# Mutating a nanobody against a thioredoxin domain-containing protein

The target is a thioredoxin domain-containing protein from Alphaproteobacteria.

Target sequence: MYRLFAIVAASIALLGCQQPAASAQLNDTARDEVREIVRDYILENPEIIEEALIELQRRARAREMQAVYNAVAANSEAIFNDARDPRLGPDDAEVVIIEFMDYKCSYCRVAAAWVEDVREQYGDRVQIVFKEYPILGDDSIEAARAALAALRQGEEVYAAFHLAMVRSSGPLPSARIDQLATVSGVDVARMRTDMDDPAIMAHINQVHSLGRALNVTGTPFFIVDGTVIPGANEMALDEALAAALRG

Starting nanobody, numbered sequentially rather than by an antibody scheme: EVQLVESGGGLVQPGGSLRLSCAASGFTLDDHYPIGWVRRAPGKGEELVAYIDPKYDITWYADSVKGRFTISADISKNTAYLQMNSLRVEDTAVYYCARSLDGGSSIRGFDYWGQGTLVTVSS

Predicted complex (target, then binder):
Amino acid sequence: MYRLFAIVAASIALLGCQQPAASAQLNDTARDEVREIVRDYILENPEIIEEALIELQRRARAREMQAVYNAVAANSEAIFNDARDPRLGPDDAEVVIIEFMDYKCSYCRVAAAWVEDVREQYGDRVQIVFKEYPILGDDSIEAARAALAALRQGEEVYAAFHLAMVRSSGPLPSARIDQLATVSGVDVARMRTDMDDPAIMAHINQVHSLGRALNVTGTPFFIVDGTVIPGANEMALDEALAAALRG
Amino acid sequence: EVQLVESGGGLVQPGGSLRLSCAASGFTLDDHYPIGWVRRAPGKGEELVAYIDPKYDITWYADSVKGRFTISADISKNTAYLQMNSLRVEDTAVYYCARSLDGGSSIRGFDYWGQGTLVTVSS
Repeated sequence: MYRLFAIVAASIALLGCQQPAASAQLNDTARDEVREIVRDYILENPEIIEEALIELQRRARAREMQAVYNAVAANSEAIFNDARDPRLGPDDAEVVIIEFMDYKCSYCRVAAAWVEDVREQYGDRVQIVFKEYPILGDDSIEAARAALAALRQGEEVYAAFHLAMVRSSGPLPSARIDQLATVSGVDVARMRTDMDDPAIMAHINQVHSLGRALNVTGTPFFIVDGTVIPGANEMALDEALAAALRG
Repeated sequence: EVQLVESGGGLVQPGGSLRLSCAASGFTLDDHYPIGWVRRAPGKGEELVAYIDPKYDITWYADSVKGRFTISADISKNTAYLQMNSLRVEDTAVYYCARSLDGGSSIRGFDYWGQGTLVTVSS
């Protein structure tokens, strides 16, 4: 890079020999030479354009993340204190983990394995709060309604059913949802009746509004004690959880 | 040093096939680093075409290529492949191999990119 400007620096030095360092402006000929040097450098090293585009994308993502943190602060009550949300673990846990999830999302299956390991390893030190965030079509919406209806039958029944659905490969038609509910201990007739309660879709719609406010464009999306982690980034999740548990 | 090197691009007639390769170094493909193929057509933005996560046996395809393209990986060669069949003129683009940061389908999750390989579909 510095050699790119060696000719320009020499030209400026020749023009500046009679003036103290106040006049390093390029004349038109030197400007044309600099333009050609820059053009040739870029044409000889076109990969620098890709590096610049990647850096611009990184900077844009950093600005988006800052906006998300600001939105988390502005929406803290809806994020952390919605009594309608499914919760696993005690309300006085040291760390609260929020997960926006969709039962048809392949990486939500990966996230579910991480959540189960965390619950097994840390027990009552953590609370998991699920945001039912169906974004992958009608099957997703029906699964979310079923899960929230099942929550009315108890948190442990919800946990078993949630896990069964998120681990299921392939489509989630109504019969499959009912089968998974049955093996999870859900009273299916009661679940199907409760699914028609408008309060359930009102809850899901509120979670969608919250997700738009937080720019949740995909699932899973985590908030670990105030740290935002998009995706099933297990290393970042482990680091955030460890930091939060230290206090 | 993480590096991704694409190869296999070229000129092909509509209906033809090409196989793109992405040779990875500095990490192993089965360490939960999804590998995506992203294309940039002239005058258009980036389009994520497909990705593969060999650790979790996850693949994904954009609707524009579903049924025509197949992504795969050979762990022993640390190489991902994009088999492109039934190619169309609109598939003309520079194809980049990219590594994901977070196991998502978002382009914003890619931290390392190859230099790209040109695919031209022309009669």

Nothing here is measured: all structures and outcomes are computed predictions.

## Round 1: L29I, L101Q and D102E

For binding to the target, L29I, L101Q and D102E together are predicted to be beneficial. In the binder's CDR3, Q101 loses the backbone hydrogen bond that leucine made to target N233. E102 exchanges the aspartate's contacts with target A232 and N233 for a salt bridge to target R61, perhaps through its longer reach. Binder S105 gains packing against target C105 and L136, while position 29 makes no lasting contact either way. No single mutation can be credited, and all three enter the template, the best design so far.

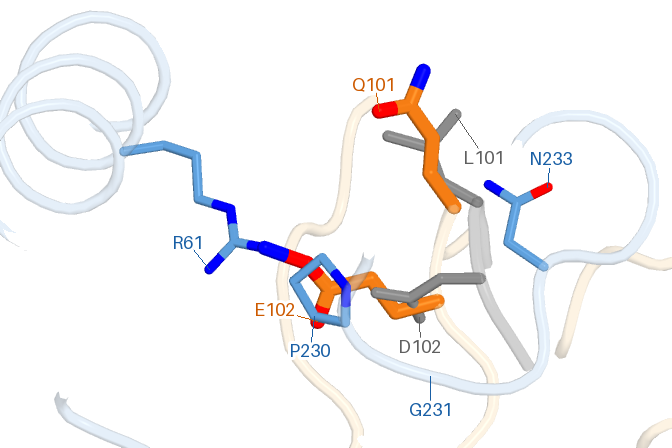
D102E and L101Q with target R61, P230, G231 and N233, showing old side chains in gray, new ones in orange and target residues in blue. These views use one predicted model apiece and draw its polar contacts as dashes; the text goes by what most predictions agree on, which may be fewer bonds.

## Round 2: P34A, S105D and F110Y

The variant carrying P34A, S105D and F110Y is predicted to bind worse than the template. Binder S105 rests against target C105 and L136 and hydrogen-bonds to the backbone of target T219, whereas aspartate only grazes C105 and T219. Bonds to target R61, T217 and A232 also disappear. Binder positions 34 and 110 remain marginal contacts. The template stands.

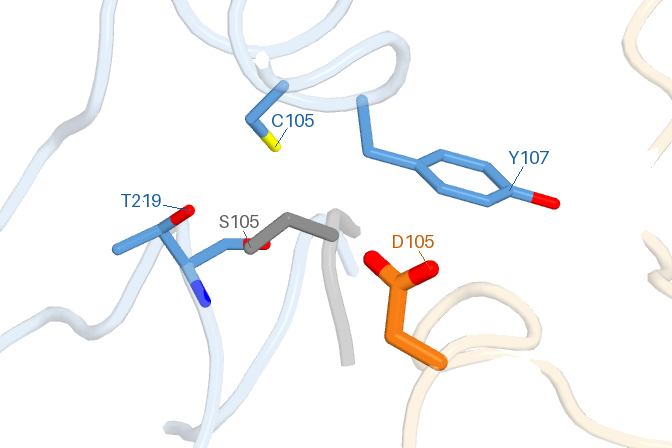
S105D with target C105, Y107 and T219, the old binder superimposed on the new pose.

## Round 3: P34A and F110Y

When only P34A and F110Y are evaluated, the computed verdict is neutral. A34 brushes target Y107 as proline did, and Y110 loses a faint contact with target Q57. Binder G104 gains a hydrogen bond to target Y107 while other CDR3 contacts lapse. The pair is not kept, but it implicates S105D in the previous loss, possibly because a carboxylate is costly to bury against the target's backbone.

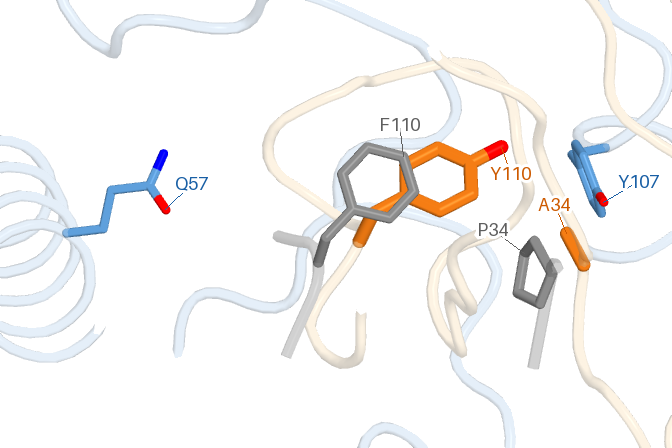
F110Y and P34A with target Q57 and Y107.

## Round 4: Y51R

Were the binder to take on Y51R, the expected result would be a large loss of binding. In the template, Y51 of CDR2 lies against target Y107; with arginine, the binder cannot be placed reliably. A flexible, charged side chain is probably a poor substitute for an aromatic ring here, and tyrosine stays.

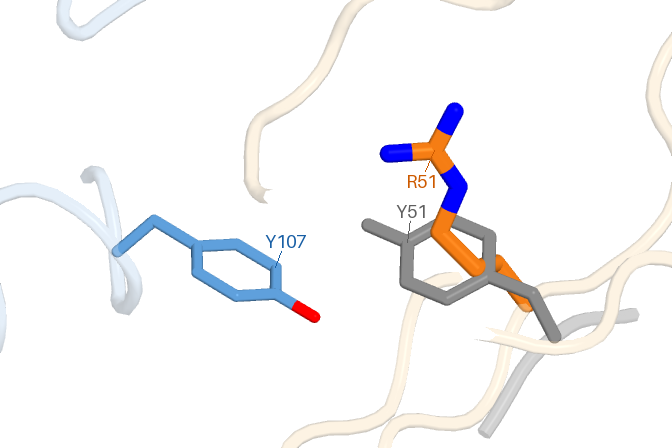
Y51R with target Y107.

## Round 5: S105L

The modelled effect of S105L on binding is a large reduction. Serine combines close packing with hydrogen bonds to target T219, while the leucine variant finds no dependable binding mode and is dropped. Although target L136 offers a hydrophobic neighbor, this site seems to need a compact hydrogen-bonding group.

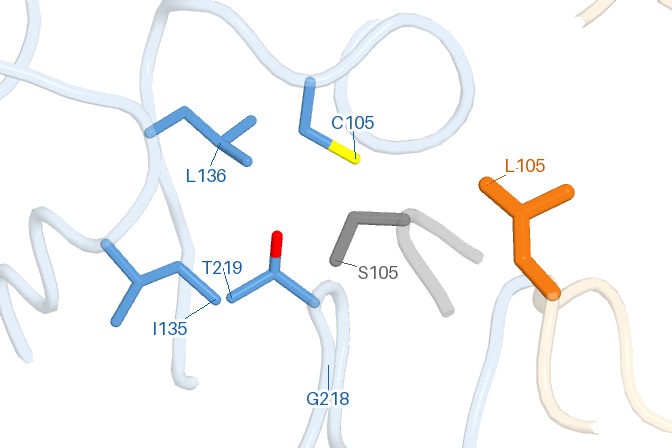
S105L with target C105, I135, L136, G218 and T219, the variant superimposed on the earlier design's pose.

## Round 6: I29S and P34G

Swapping in I29S and P34G is predicted to weaken binding. Neither new residue holds a contact, and proline's light touch on target Y107 is gone. CDR2 gains hydrogen bonds to target Y107 and R109, but binder E102 loses its salt bridge and S105 its packing. A looser CDR1 might disturb the neighboring CDR3, though either mutation could be responsible. Neither is kept.

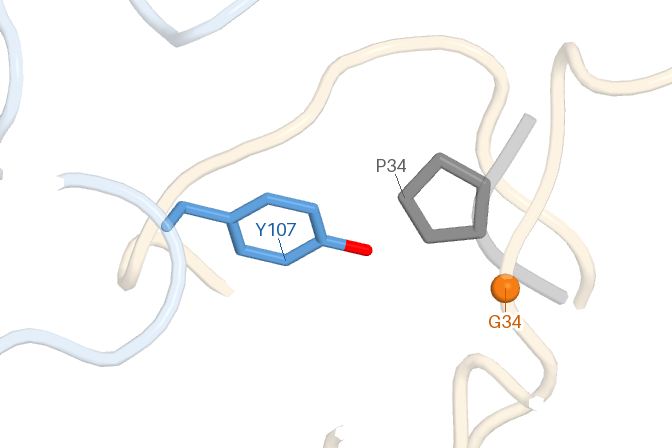
P34G with target Y107.

## Round 7: P34M, Y51W and S105H

Together, P34M, Y51W and S105H are predicted to be severely detrimental. All three enlarge binder residues that meet target Y107 or T219, and no credible complex emerges. Crowding is a plausible cause, but it cannot be assigned to one position. The template is unchanged.

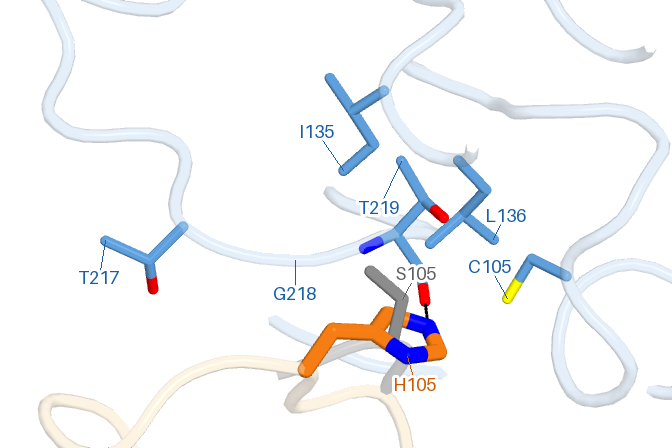
S105H with target C105, I135, L136, T217, G218 and T219.

## Round 8: S105N

The S105N variant is computed to bind about as well as the template. Asparagine preserves serine's bonds to the backbone of target T219, adds a hydrogen bond to that residue, and packs against target G218 instead of C105 and L136. Binder R108 loses its bond to target T217. A small, uncharged polar side chain thus appears acceptable, although the template retains serine.

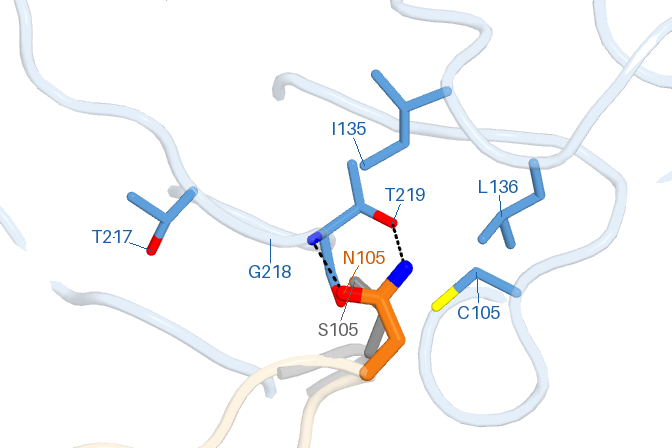
S105N with target C105, I135, L136, T217, G218 and T219.

## Round 9: S106T and R108S

S106T and R108S are evaluated jointly, and the prediction is neutral. Binder T106 skims target T217 and G218, as serine did. Removing R108 sacrifices a salt bridge to target E64 and a hydrogen bond to target T217, but also takes a positive charge away from target R61. These effects may offset each other, helped by a backbone bond gained between binder Y56 and target R109. The pair is not adopted.

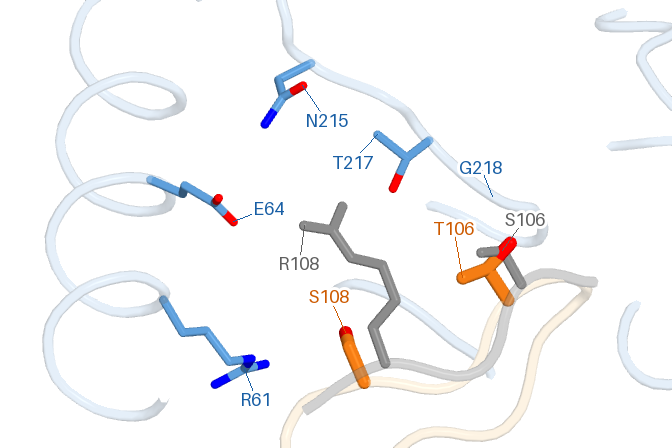
R108S and S106T with target R61, E64, N215, T217 and G218.

## Round 10: G104L, R108K and F110L

Were the binder to acquire G104L, R108K and F110L, predicted binding would fall sharply. Binder G104 sits at the edge of contact with target Y107, T219 and P220, R108 pairs with target E64, and F110 is peripheral. The variant has no trustworthy placement and is discarded. Since positions 108 and 110 have tolerated other substitutions, suspicion falls on losing the small, flexible glycine, but this is not tested alone.

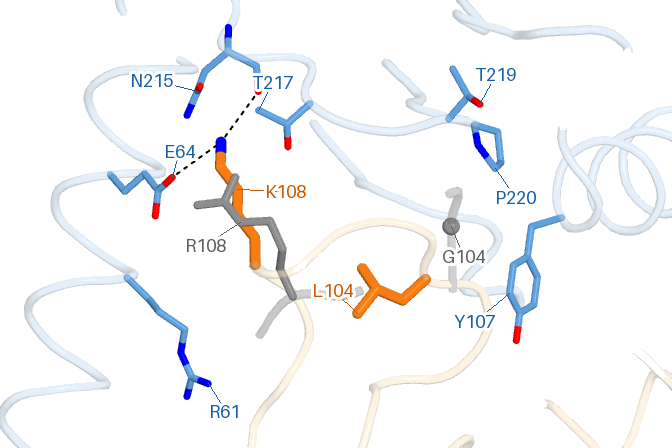
R108K and G104L with target R61, E64, Y107, N215, T217, T219 and P220.

## Round 11: P34A and S105N

Judged against the template, the predicted effect of P34A with S105N is an improvement. N105 again shifts its packing away from target C105 and L136, now lying against G218 and T219 and hydrogen-bonding to the latter. Binder S106 replaces R108 as the partner of target T217, and binder Y56 and E102 gain backbone bonds to target R109 and N233, respectively.

Because S105N alone is neutral, alanine evidently helps in its company. A34 still scarcely reaches target Y107, so the benefit is presumably indirect. Both mutations join the template.

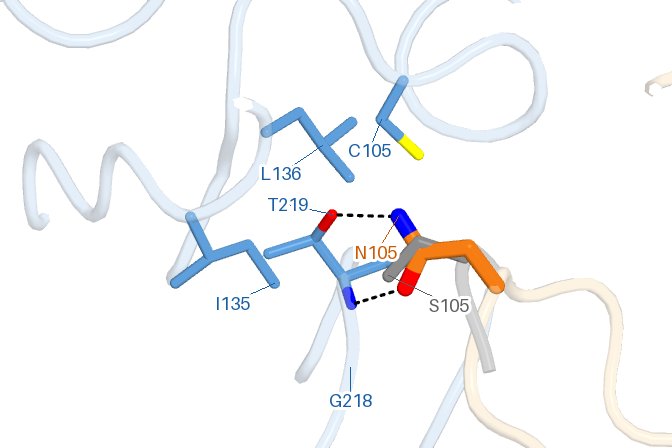
S105N with target C105, I135, L136, G218 and T219.

## Round 12: G103D and D111L

Introducing G103D and D111L is expected to leave a much weaker binder. In the template, G103 pairs backbone to backbone with target A232, and D111 forms a salt bridge with target R61. The variant's pose is too uncertain to interpret. Aspartate may obstruct the close backbone approach, and leucine cannot supply the charge; either could explain the loss. Both are rejected.

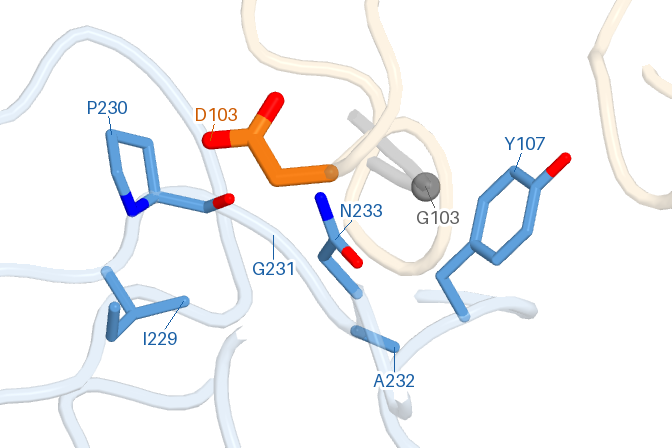
G103D with target Y107 and I229 through N233, the variant superimposed on the earlier design's pose.

## Round 13: S100N

For binding to the target, S100N is modelled as beneficial. Neither serine nor asparagine makes a persistent contact, so the mutation may act by reshaping the loops. Binder Y33 gains a hydrogen bond to the backbone of target A232. Binder A34 now packs against target Y107 and bonds to it through its own backbone, while binder Y51 loses its packing there. N100 is carried forward.

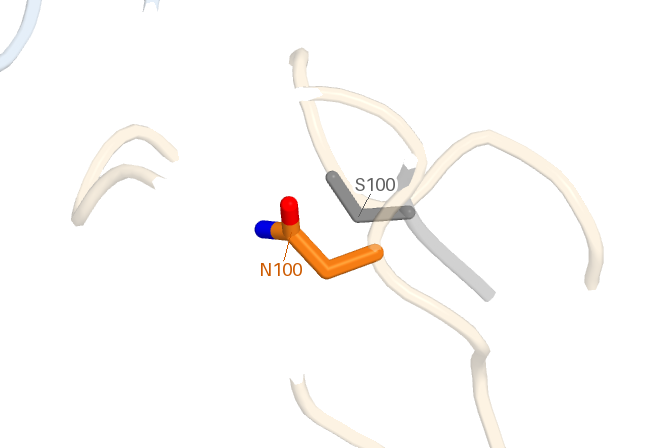
S100N, with no target residue near enough to be drawn.

## Round 14: D53L, E102F and S106L

The variant with D53L, E102F and S106L is predicted to bind far worse than the template. Binder D53 hydrogen-bonds to target Y107, binder S106 to target T217, and the E102 backbone to target A232 and N233. With hydrophobic replacements, no convincing arrangement is found. Lost polar bonds or added bulk could be responsible, and the template is retained.

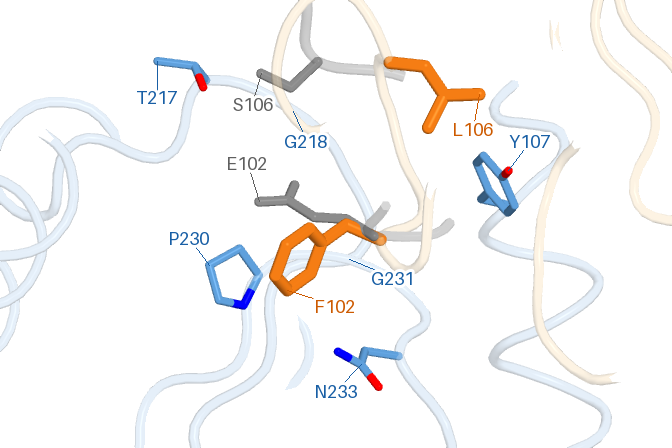
E102F and S106L with target Y107, T217, G218, P230, G231 and N233.

## Round 15: H32S and D57N

The computed effect of H32S with D57N is an improvement in binding. Binder position 32 has no stable contact before or after. D57 only grazes target R109, whereas N57 hydrogen-bonds to it through the backbone, and binder R108 gains a backbone bond to target R61. These contacts do not explain why the new side chains help, nor which matters more. Both enter the template.

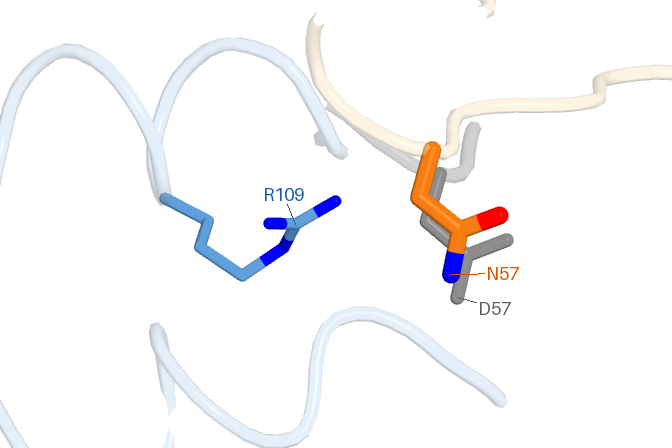
D57N with target R109.

## The resulting design and what the target favors

The best design carries L29I, H32S, P34A, D57N, S100N, L101Q, D102E and S105N. It is predicted to bind far better than the starting nanobody, with a confidently modelled interface.

Final sequence: EVQLVESGGGLVQPGGSLRLSCAASGFTIDDSYAIGWVRRAPGKGEELVAYIDPKYNITWYADSVKGRFTISADISKNTAYLQMNSLRVEDTAVYYCARNQEGGNSIRGFDYWGQGTLVTVSS

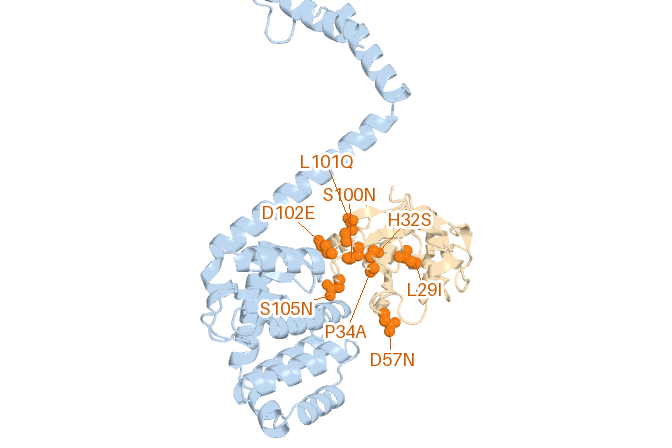
The final complex, with the target in pale blue, the binder in pale orange and side chains that differ from the start as orange spheres.

The predictions favor a binder that surrounds target Y107, here with Y33, A34, D53, I58 and Y51, whose packing is present again in the final model. This patch combines aromatic and aliphatic surfaces with a hydrogen-bonding side chain at 53 and alanine at 34. Beside it, binder Y56 and N57 offer their backbones to target R109, and Y56 also contacts target V110 and E234.

In CDR3, the models favor close backbone pairing: binder E102 and G103 with target A232 and N233, and binder N105 with target T219. Position 105 suits a compact, uncharged polar residue, serine at 106 supplies a bond to target T217, and glycines 103 and 104 are safest retained. The salt bridge from binder R108 to target E64 appears dispensable.

The clearest things to avoid are arginine at binder position 51 and leucine or aspartate at 105. Combinations that add bulk to the CDR3 glycines or replace polar contacts with hydrophobic groups also fare badly in prediction. Positions without direct contact still deserve attention, as the predicted gain from asparagine at 100 shows.